A binder for this site on a YdhG-like domain-containing protein from Pseudomonadota has to satisfy aromatic rings, exposed backbone and charges of both signs, all on a small patch of strands and loops. Each binding outcome below, like each structure, comes from computation and not from measurement.

Target sequence: MQDEIIERLKILVLSVEPNAGFVEKYGGVIVESIAGQPKSQFCGVFAYTSHVSLEFTHGAQLDDPDEILEGRGKRRRHIKLVGLSDIVEKRCEDFLSQAYRLTGFKTVSSDQLLKPG

Starting binder, a 77-residue helical miniprotein: DEPSTLMDAMGKYADVSDEELVERARAMTPEERAELRREYRVVKAIDERGLAGNEAFRASIRRLLRKMEIALAALGQ

Here is the predicted structure of the unmutated complex.
């Protein structure tokens, strides 16, 4: 179940941004908005025994009128996914789309010459 | 209360040498010490309750705990 959720999340990420990359780190999957660029890492996926956690680095900046995101820190939020239906019910595509827009990496190609990485 | 994510804790503690952790711990502000203790309680609970869903994740949690314990011990010195 958790493996199926993770694979569906990867497919969803690529549907939002075809240039995304995945790095296996810390026993989870870290998402890069631009493959091969560690500074573009913006979310992580970790499998727990009873759910998958989708963590957002800048989750506090996401528009979340229904208070779906969990967490109390200044920046980071997460979503707990128990089954495949939660991917749609907890609006993972919308949050992923918003998070990509906040990274700025896919819209700043010319600026990469000034600050590569 | 400002909890961090696992990614954040891994970067702060697990990716840092023991020697550097000791030096950072000795220089921590009271706010930073409180954050370390909050993070430790969360990560410790994940390990004690067996909540990691795979062996690689469990190993990473245990490594993170060992690093956090090094930092905590340095706070007492």
């Amino acid at each position: 179940m958790q493996d199926e959720i993770i694979e569906r999340l990867k497919i969803l990420v690529l549907s939002v941004e075809p240039n995304a990359g995945f790095v296996e780190k810390y026993g989870g999957v870290i998402v890069e908005s631009i493959a091969g660029q560690p500074k573009s890492q913006f979310c992580g996926v970790f499998a727990y025994t009873s759910h998958v956690s989708l963590e957002f680095t800048h989750g506090a900046q996401l528009d979340d009128p229904d208070e779906i995101l969990e967490g109390r820190g200044k920046r980071r939020r997460h979503i707990k996914l128990v089954g495949l239906s939660d991917i749609v019910e907890k609006r993972c595509e919308d949050f992923l789309s918003q998070a990509y827009r906040l990274t700025g990496f896919k819209t700043v190609s010319s600026d990469q010459l000034l600050k590569p990485g | 209360d400002e909890p961090s994510t696992l990614m954040d804790a891994m970067g702060k503690y697990a990716d840092v040498s023991d020697e550097e952790l000791v030096e950072r711990a000795r220089a921590m502000t009271p706010e930073e010490r409180a954050e370390l203790r909050r993070e430790y309680r969360v990560v410790k609970a994940i390990d004690e309750r067996g909540l990691a869903g795979n062996e690689a994740f469990r190993a990473s949690i245990r490594r993170l705990l060992r690093k956090m314990e090094i930092a905590l011990a340095a706070l007492g010195q």

The binder's first helix lies against target Tyr26, Phe46, Glu55 and Arg76. A binder loop pairs its backbone with target Ala47 and Thr49, and the fourth helix sets Phe57 against target Gly27 and Phe46 through Tyr48. Each round makes replacements in the template, meaning the best binder so far, and is compared with it.

Given Ser60→Thr, the binder is predicted to bind about as well as before. Both side chains rest on target Tyr26 and hydrogen-bond to its backbone, so the extra methyl group seems to be merely tolerated. The starting design remains the template.

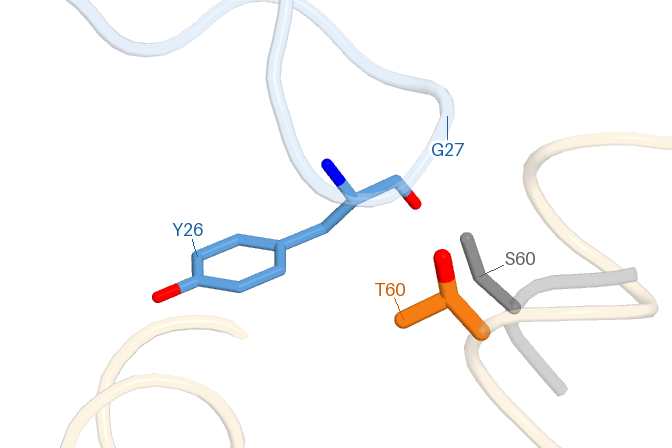
Ser60→Thr beside target Tyr26 and Gly27, with the old side chain gray, the new one orange and target residues blue. The close-ups each come from a single predicted structure, whose polar contacts are dashed; the text follows the consensus of the predictions, so the two can differ.

Met10→Tyr/Leu51→Val/Ala56→His greatly weakens the predicted interaction and is dropped. In the template, Met10 leans on target Tyr26, Leu51 bonds to the backbone of target Thr49, and Ala56 grazes target Tyr26 and Gly27. The variant has no reliable pose, so the blame cannot be assigned.

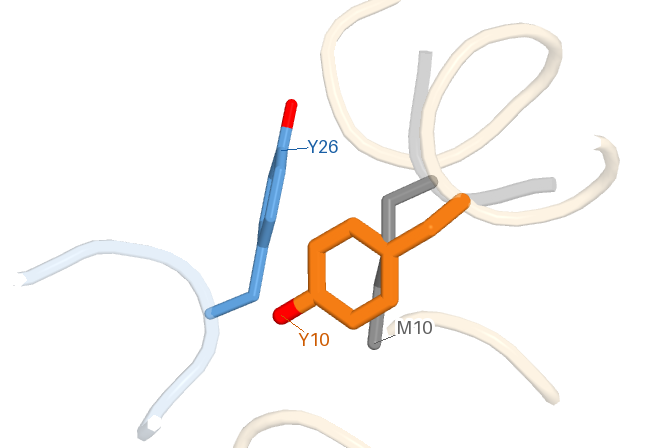
Met10→Tyr near target Tyr26, with the variant laid onto the template's pose.

The next change is Ser4→Asp/Gly11→Tyr/Ser60→Thr, and the predicted hold is tighter. Ser4 has no steady partner, whereas Asp4 lies against target Arg76 and hydrogen-bonds to target His78. Gly11 hardly reaches target Tyr26, whereas Tyr11 packs against it and hydrogen-bonds to target Gln41. Since Thr60 makes little difference alone, the gain probably comes from the acid, the ring or both. This variant becomes the template.

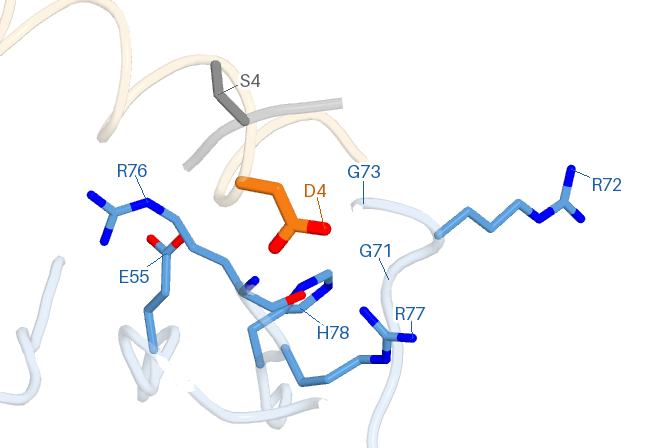
Ser4→Asp among target Glu55, Arg72, Arg76 and His78.

For Asp4→Met/Asp8→Ala/Leu51→Phe, the modelled interface binds far worse, and the template stays. The variant removes the acid beside target His78 and the one that forms salt bridges with target Arg75 and Arg76, while also enlarging a loop residue. Without a dependable pose, these effects cannot be separated.

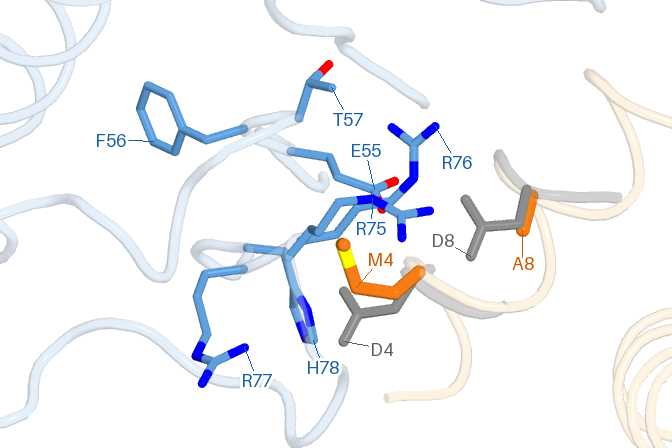
Asp4→Met/Asp8→Ala near target Arg75, Arg76 and His78, laid onto the template's pose.

Set against the template, Gly53→Ala is predicted to bind worse and is not kept. The backbone hydrogen bond to target Ala47 survives, and the new methyl touches target Ala47 and Tyr48. Added contact does not explain a loss; the loop may need glycine's small size or its freedom of backbone angles.

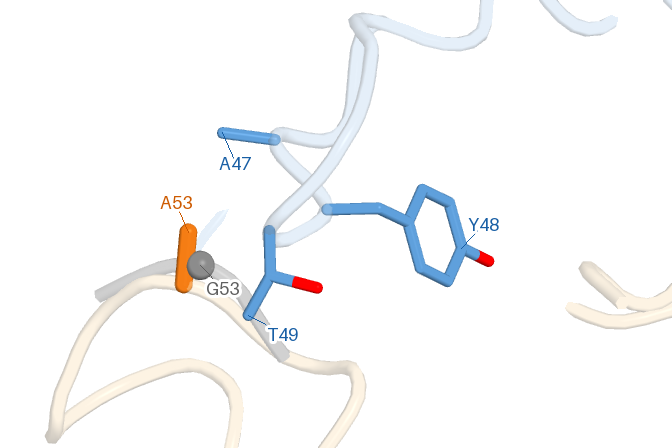
Gly53→Ala beside target Ala47, Tyr48 and Thr49.

With Asp4→Ala/Asp8→Glu/Phe57→Leu in place, computed binding is weaker than for the template, which stands. Ala4 loses the hydrogen bond to target His78, and Glu8 bridges to target Arg76 but not Arg75. Leu57 still reaches target Gly27 and Tyr48 but gives up Phe46 and Ala47. Any of these losses could contribute.

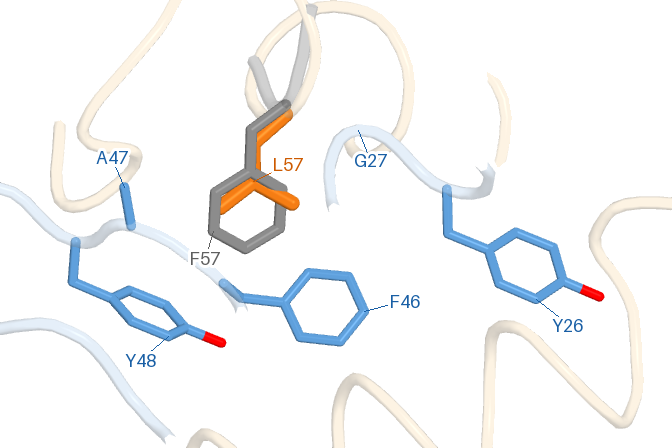
Phe57→Leu facing target Tyr26, Gly27, Phe46, Ala47 and Tyr48.

If the binder is given Tyr11→Thr, it is expected to bind worse, so Tyr11 stays. Threonine still touches target Tyr26 but makes no hydrogen bond to target Gln41, and binder Met7 loses contact with target Glu55 and Arg76. The reach and broad face of tyrosine appear useful here.

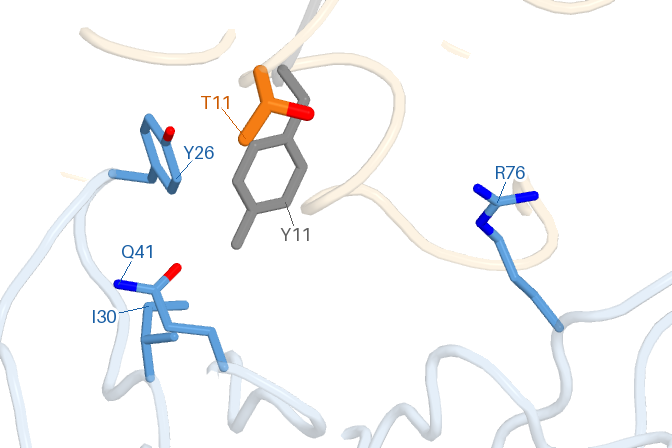
Tyr11→Thr among target Tyr26, Ile30, Gln41 and Arg76.

Asp8→Glu/Met10→Ile/Phe57→Tyr weakens the modelled interaction and is set aside. Glu8 again keeps only target Arg76 as a salt-bridge partner, and Ile10 retains target Tyr26 but loses Phe46. Tyr57 preserves the ring's contacts and adds a hydrogen bond to target Tyr48. That bond does not rescue the combination, though its own worth is unknown.

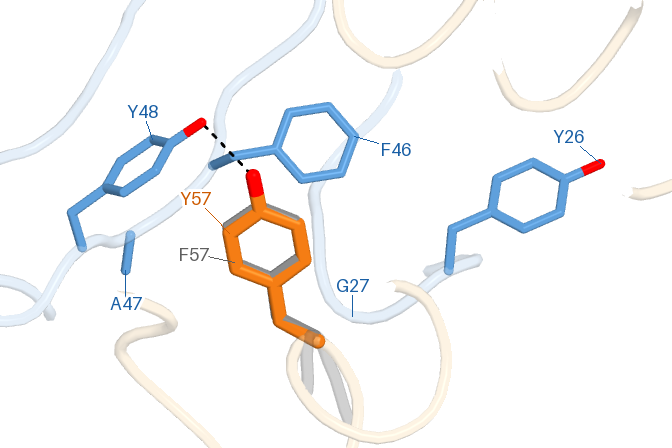
Phe57→Tyr against target Tyr26, Gly27, Phe46, Ala47 and Tyr48.

Under Asp4→Leu/Asp15→Glu/Arg63→Tyr, the predicted hold is looser, and the template is unchanged. Leu4 cannot hydrogen-bond to target His78 and no longer lies on target Arg76. Glu15 keeps the hydrogen bond to target Tyr26 but loses the salt bridge to target Lys25. Position 63 goes from brushing target Tyr26 to having no steady partner. The lost polar pairings are a plausible cause.

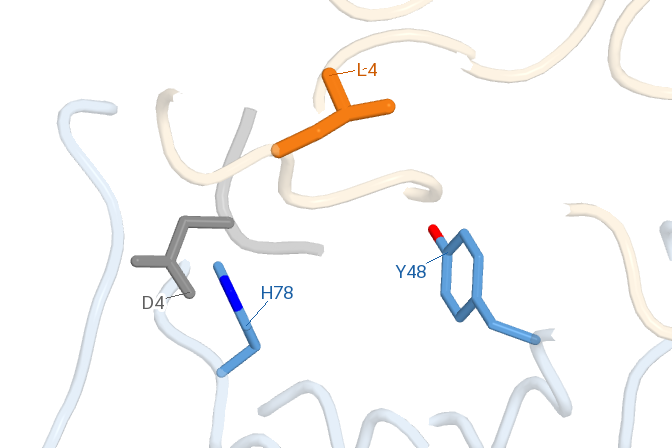
Asp4→Leu near target Tyr48 and His78, with the old binder laid onto the new pose.

For Leu51→Phe alone, the computed interface binds far worse, and leucine is retained. No trustworthy pose emerges. Leu51 meets target Thr49 through its backbone, so the ring may disturb the loop shape that presents this bond. This replacement could also account for the earlier result with Asp4→Met/Asp8→Ala/Leu51→Phe, which therefore says little about those acids.

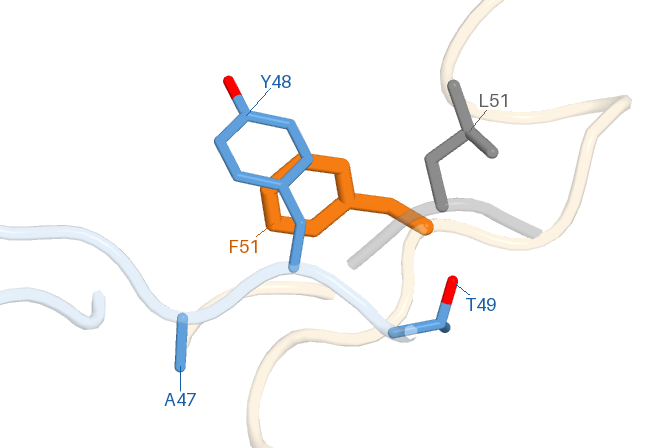
Leu51→Phe near target Ala47, Tyr48 and Thr49, laid onto the template's pose.

Compared with the template, Pro3→Glu is predicted to bind far better. Proline touches only target His78. Glutamate keeps that contact, lies along target Tyr48, hydrogen-bonds to target His51 and Ser53, and forms a salt bridge with target Lys80. Its carboxylate apparently satisfies a cluster of polar groups that proline leaves unpaired. Binder Asp15 loses its bonds to target Lys25 and Tyr26, but the gain outweighs this, and the variant becomes the template.

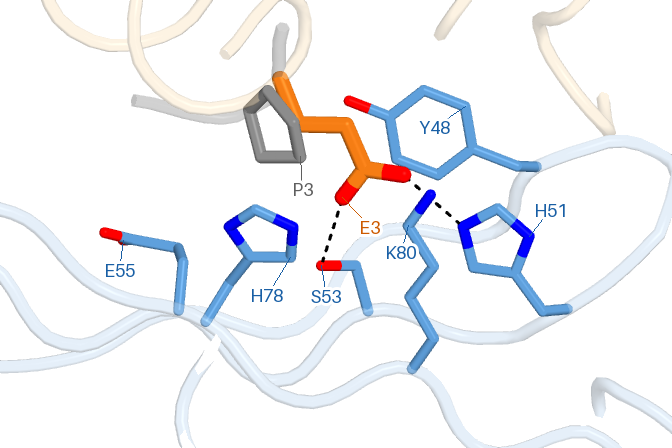
Pro3→Glu among target Tyr48, His51, Ser53, His78 and Lys80.

With Asp4→Ser/Met7→Ile/Asp8→Glu in place, predicted binding is about the same, and the template is kept. Ser4 loses the hydrogen bond to target His78. Ile7 covers target Phe46, Glu55 and Arg76 just as methionine does, and Glu8 bridges to target Arg75 as well as Arg76. Gains and losses may cancel, but Asp4 seems dispensable in this setting.

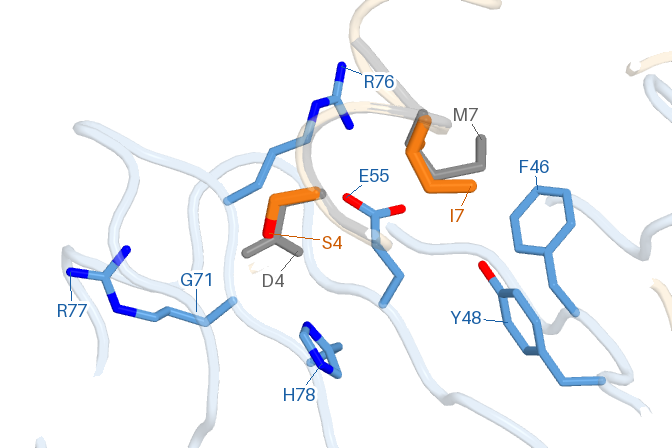
Met7→Ile and Asp4→Ser near target Phe46, Glu55, Arg76 and His78.

Given Tyr11→Ile/Gly50→Leu/Gly53→Asp, the binder is expected to bind far worse, and the variant is discarded. It removes the ring that lies on target Tyr26 and Arg76 and puts side chains on the loop glycines beside target Thr49 and Ala47. No convincing pose is found. Earlier single replacements make both positions 11 and 53 suspects.

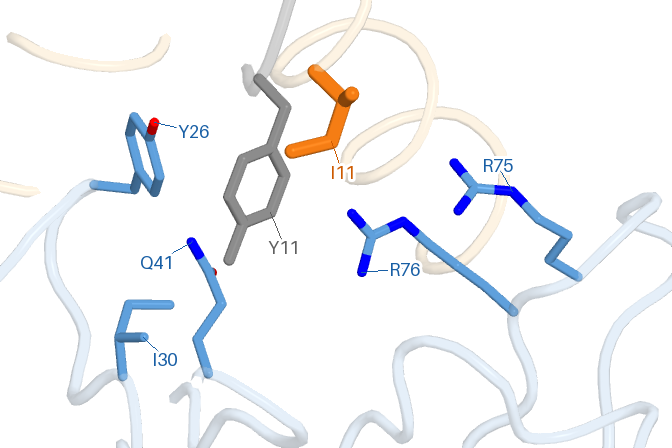
Tyr11→Ile near target Tyr26, Gln41 and Arg76.

Ala52→Gln sharply weakens the predicted interaction, so alanine stays. Both residues only skim target Ala47, Tyr48 and Thr49, and the contacts do not explain so large a loss. The longer side chain may disfavor the loop's shape.

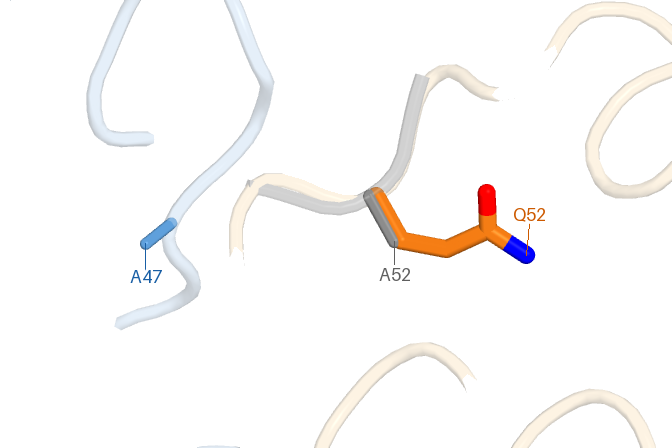
Ala52→Gln beside target Ala47.

With the change Glu3→Phe, the modelled hold is looser, and the template stands. The ring packs against target Tyr48, His51 and Lys80, but the hydrogen bonds to target His51 and Ser53 and the salt bridge are gone. Filling the space appears to be worth less than pairing with its polar groups.

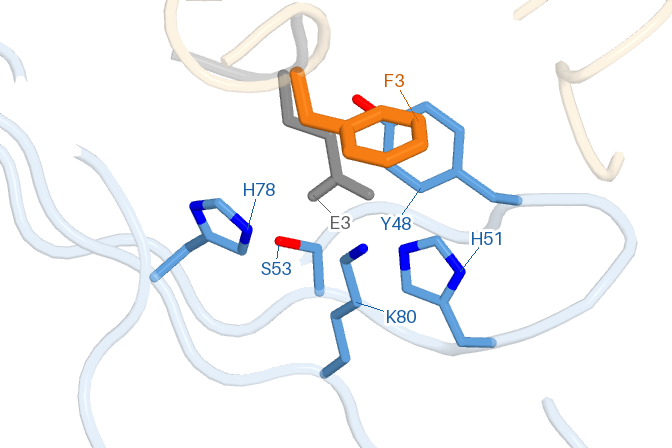
Glu3→Phe among target Tyr48, His51, Ser53, His78 and Lys80.

For Glu3→Arg, the predicted interface binds far worse, and glutamate is again retained. Arginine still touches target Tyr48 and His78 and hydrogen-bonds to target His51, but it loses target Ser53 and brings a positive charge close to target Lys80. Repulsion would explain why it fares worse than neutral phenylalanine.

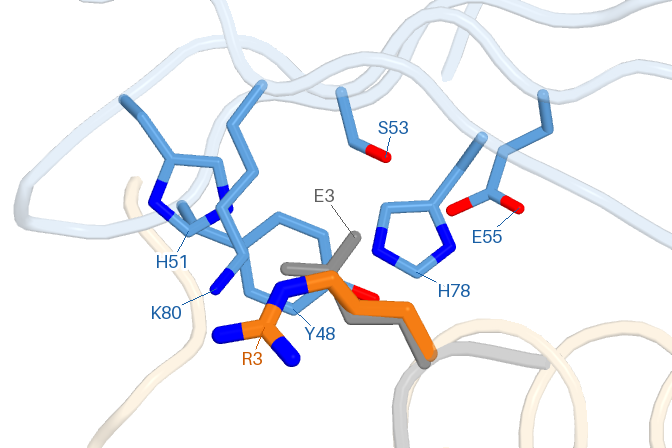
Glu3→Arg among target Tyr48, His51, Ser53, His78 and Lys80.

Measured only by prediction against the template, Phe57→Lys binds far worse and is dropped. Lysine keeps contact with target Gly27, Phe46 and Tyr48 and hydrogen-bonds to the backbone of target Tyr26, but loses target Ala47. A flexible, charged chain is probably a poor substitute for a flat ring on this largely nonpolar surface.

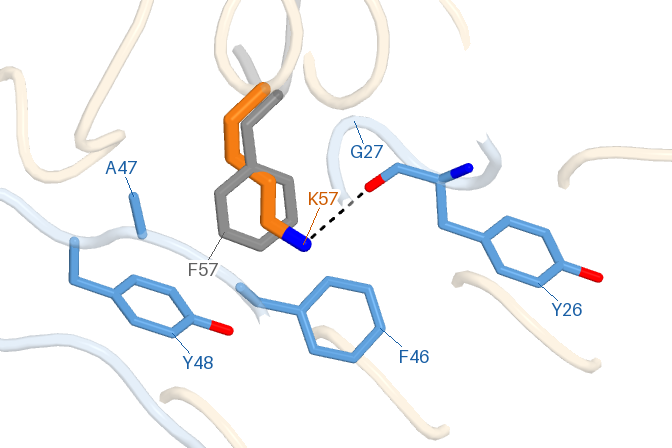
Phe57→Lys facing target Tyr26, Gly27, Phe46, Ala47 and Tyr48.

With Glu3→Leu/Leu6→Asn/Phe57→Leu in place, computed binding is far weaker than for the template. The binder shifts its pose, and none of the new residues finds a steady partner. Leu6 only skirts target Tyr48 in the template, so the likelier cause is losing the glutamate's polar network together with the ring's packing. The variant is not kept.

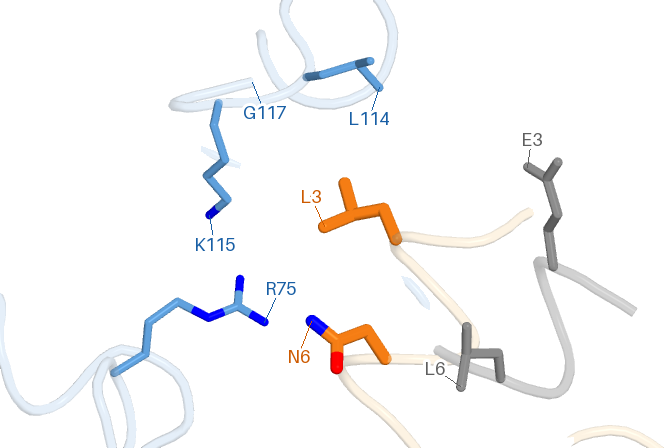
Glu3→Leu/Leu6→Asn with target Arg75, Leu114, Lys115 and Gly117, the old binder laid onto the new pose.

The best design overall carries Pro3→Glu/Ser4→Asp/Gly11→Tyr/Ser60→Thr. It is predicted to bind far better than the starting design, and its modelled interface is a confident one.

Final sequence: DEEDTLMDAMYKYADVSDEELVERARAMTPEERAELRREYRVVKAIDERGLAGNEAFRATIRRLLRKMEIALAALGQ

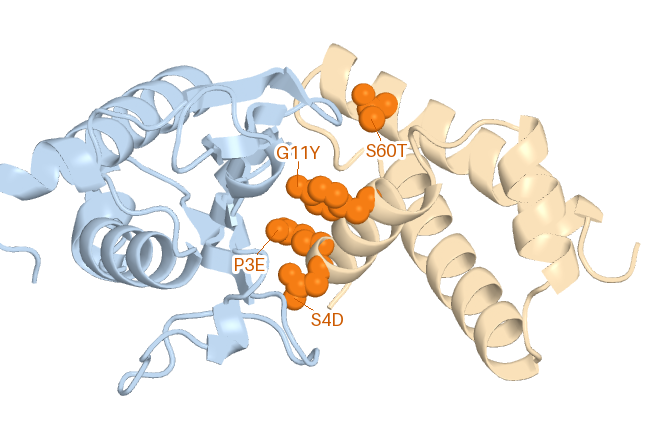
The final complex, with the target pale blue, the binder pale orange and side chains that differ from the start as orange spheres.

The predictions favor, most clearly, glutamate at binder position 3, where it meets target His51, Ser53 and Lys80. A ring there does worse, and a positive charge much worse. They also favor phenylalanine at 57, over target Gly27 and Phe46 through Tyr48, where lysine is costly, and tyrosine at 11, against target Tyr26 and Arg76.

Other positions look more forgiving. The best design has Asp4 by target His78, Met7 on target Phe46 and Asp8 paired with target Arg76, yet serine, isoleucine and glutamate together are predicted to serve about equally well. Position 60 accepts either serine or threonine beside target Tyr26.

Finally, the predictions favor leaving Leu51, Ala52 and Gly53 as they are, in the loop that pairs with the backbone of target Ala47 and Thr49. Enlarging any of them lowers predicted binding, even when the new side chain adds contact.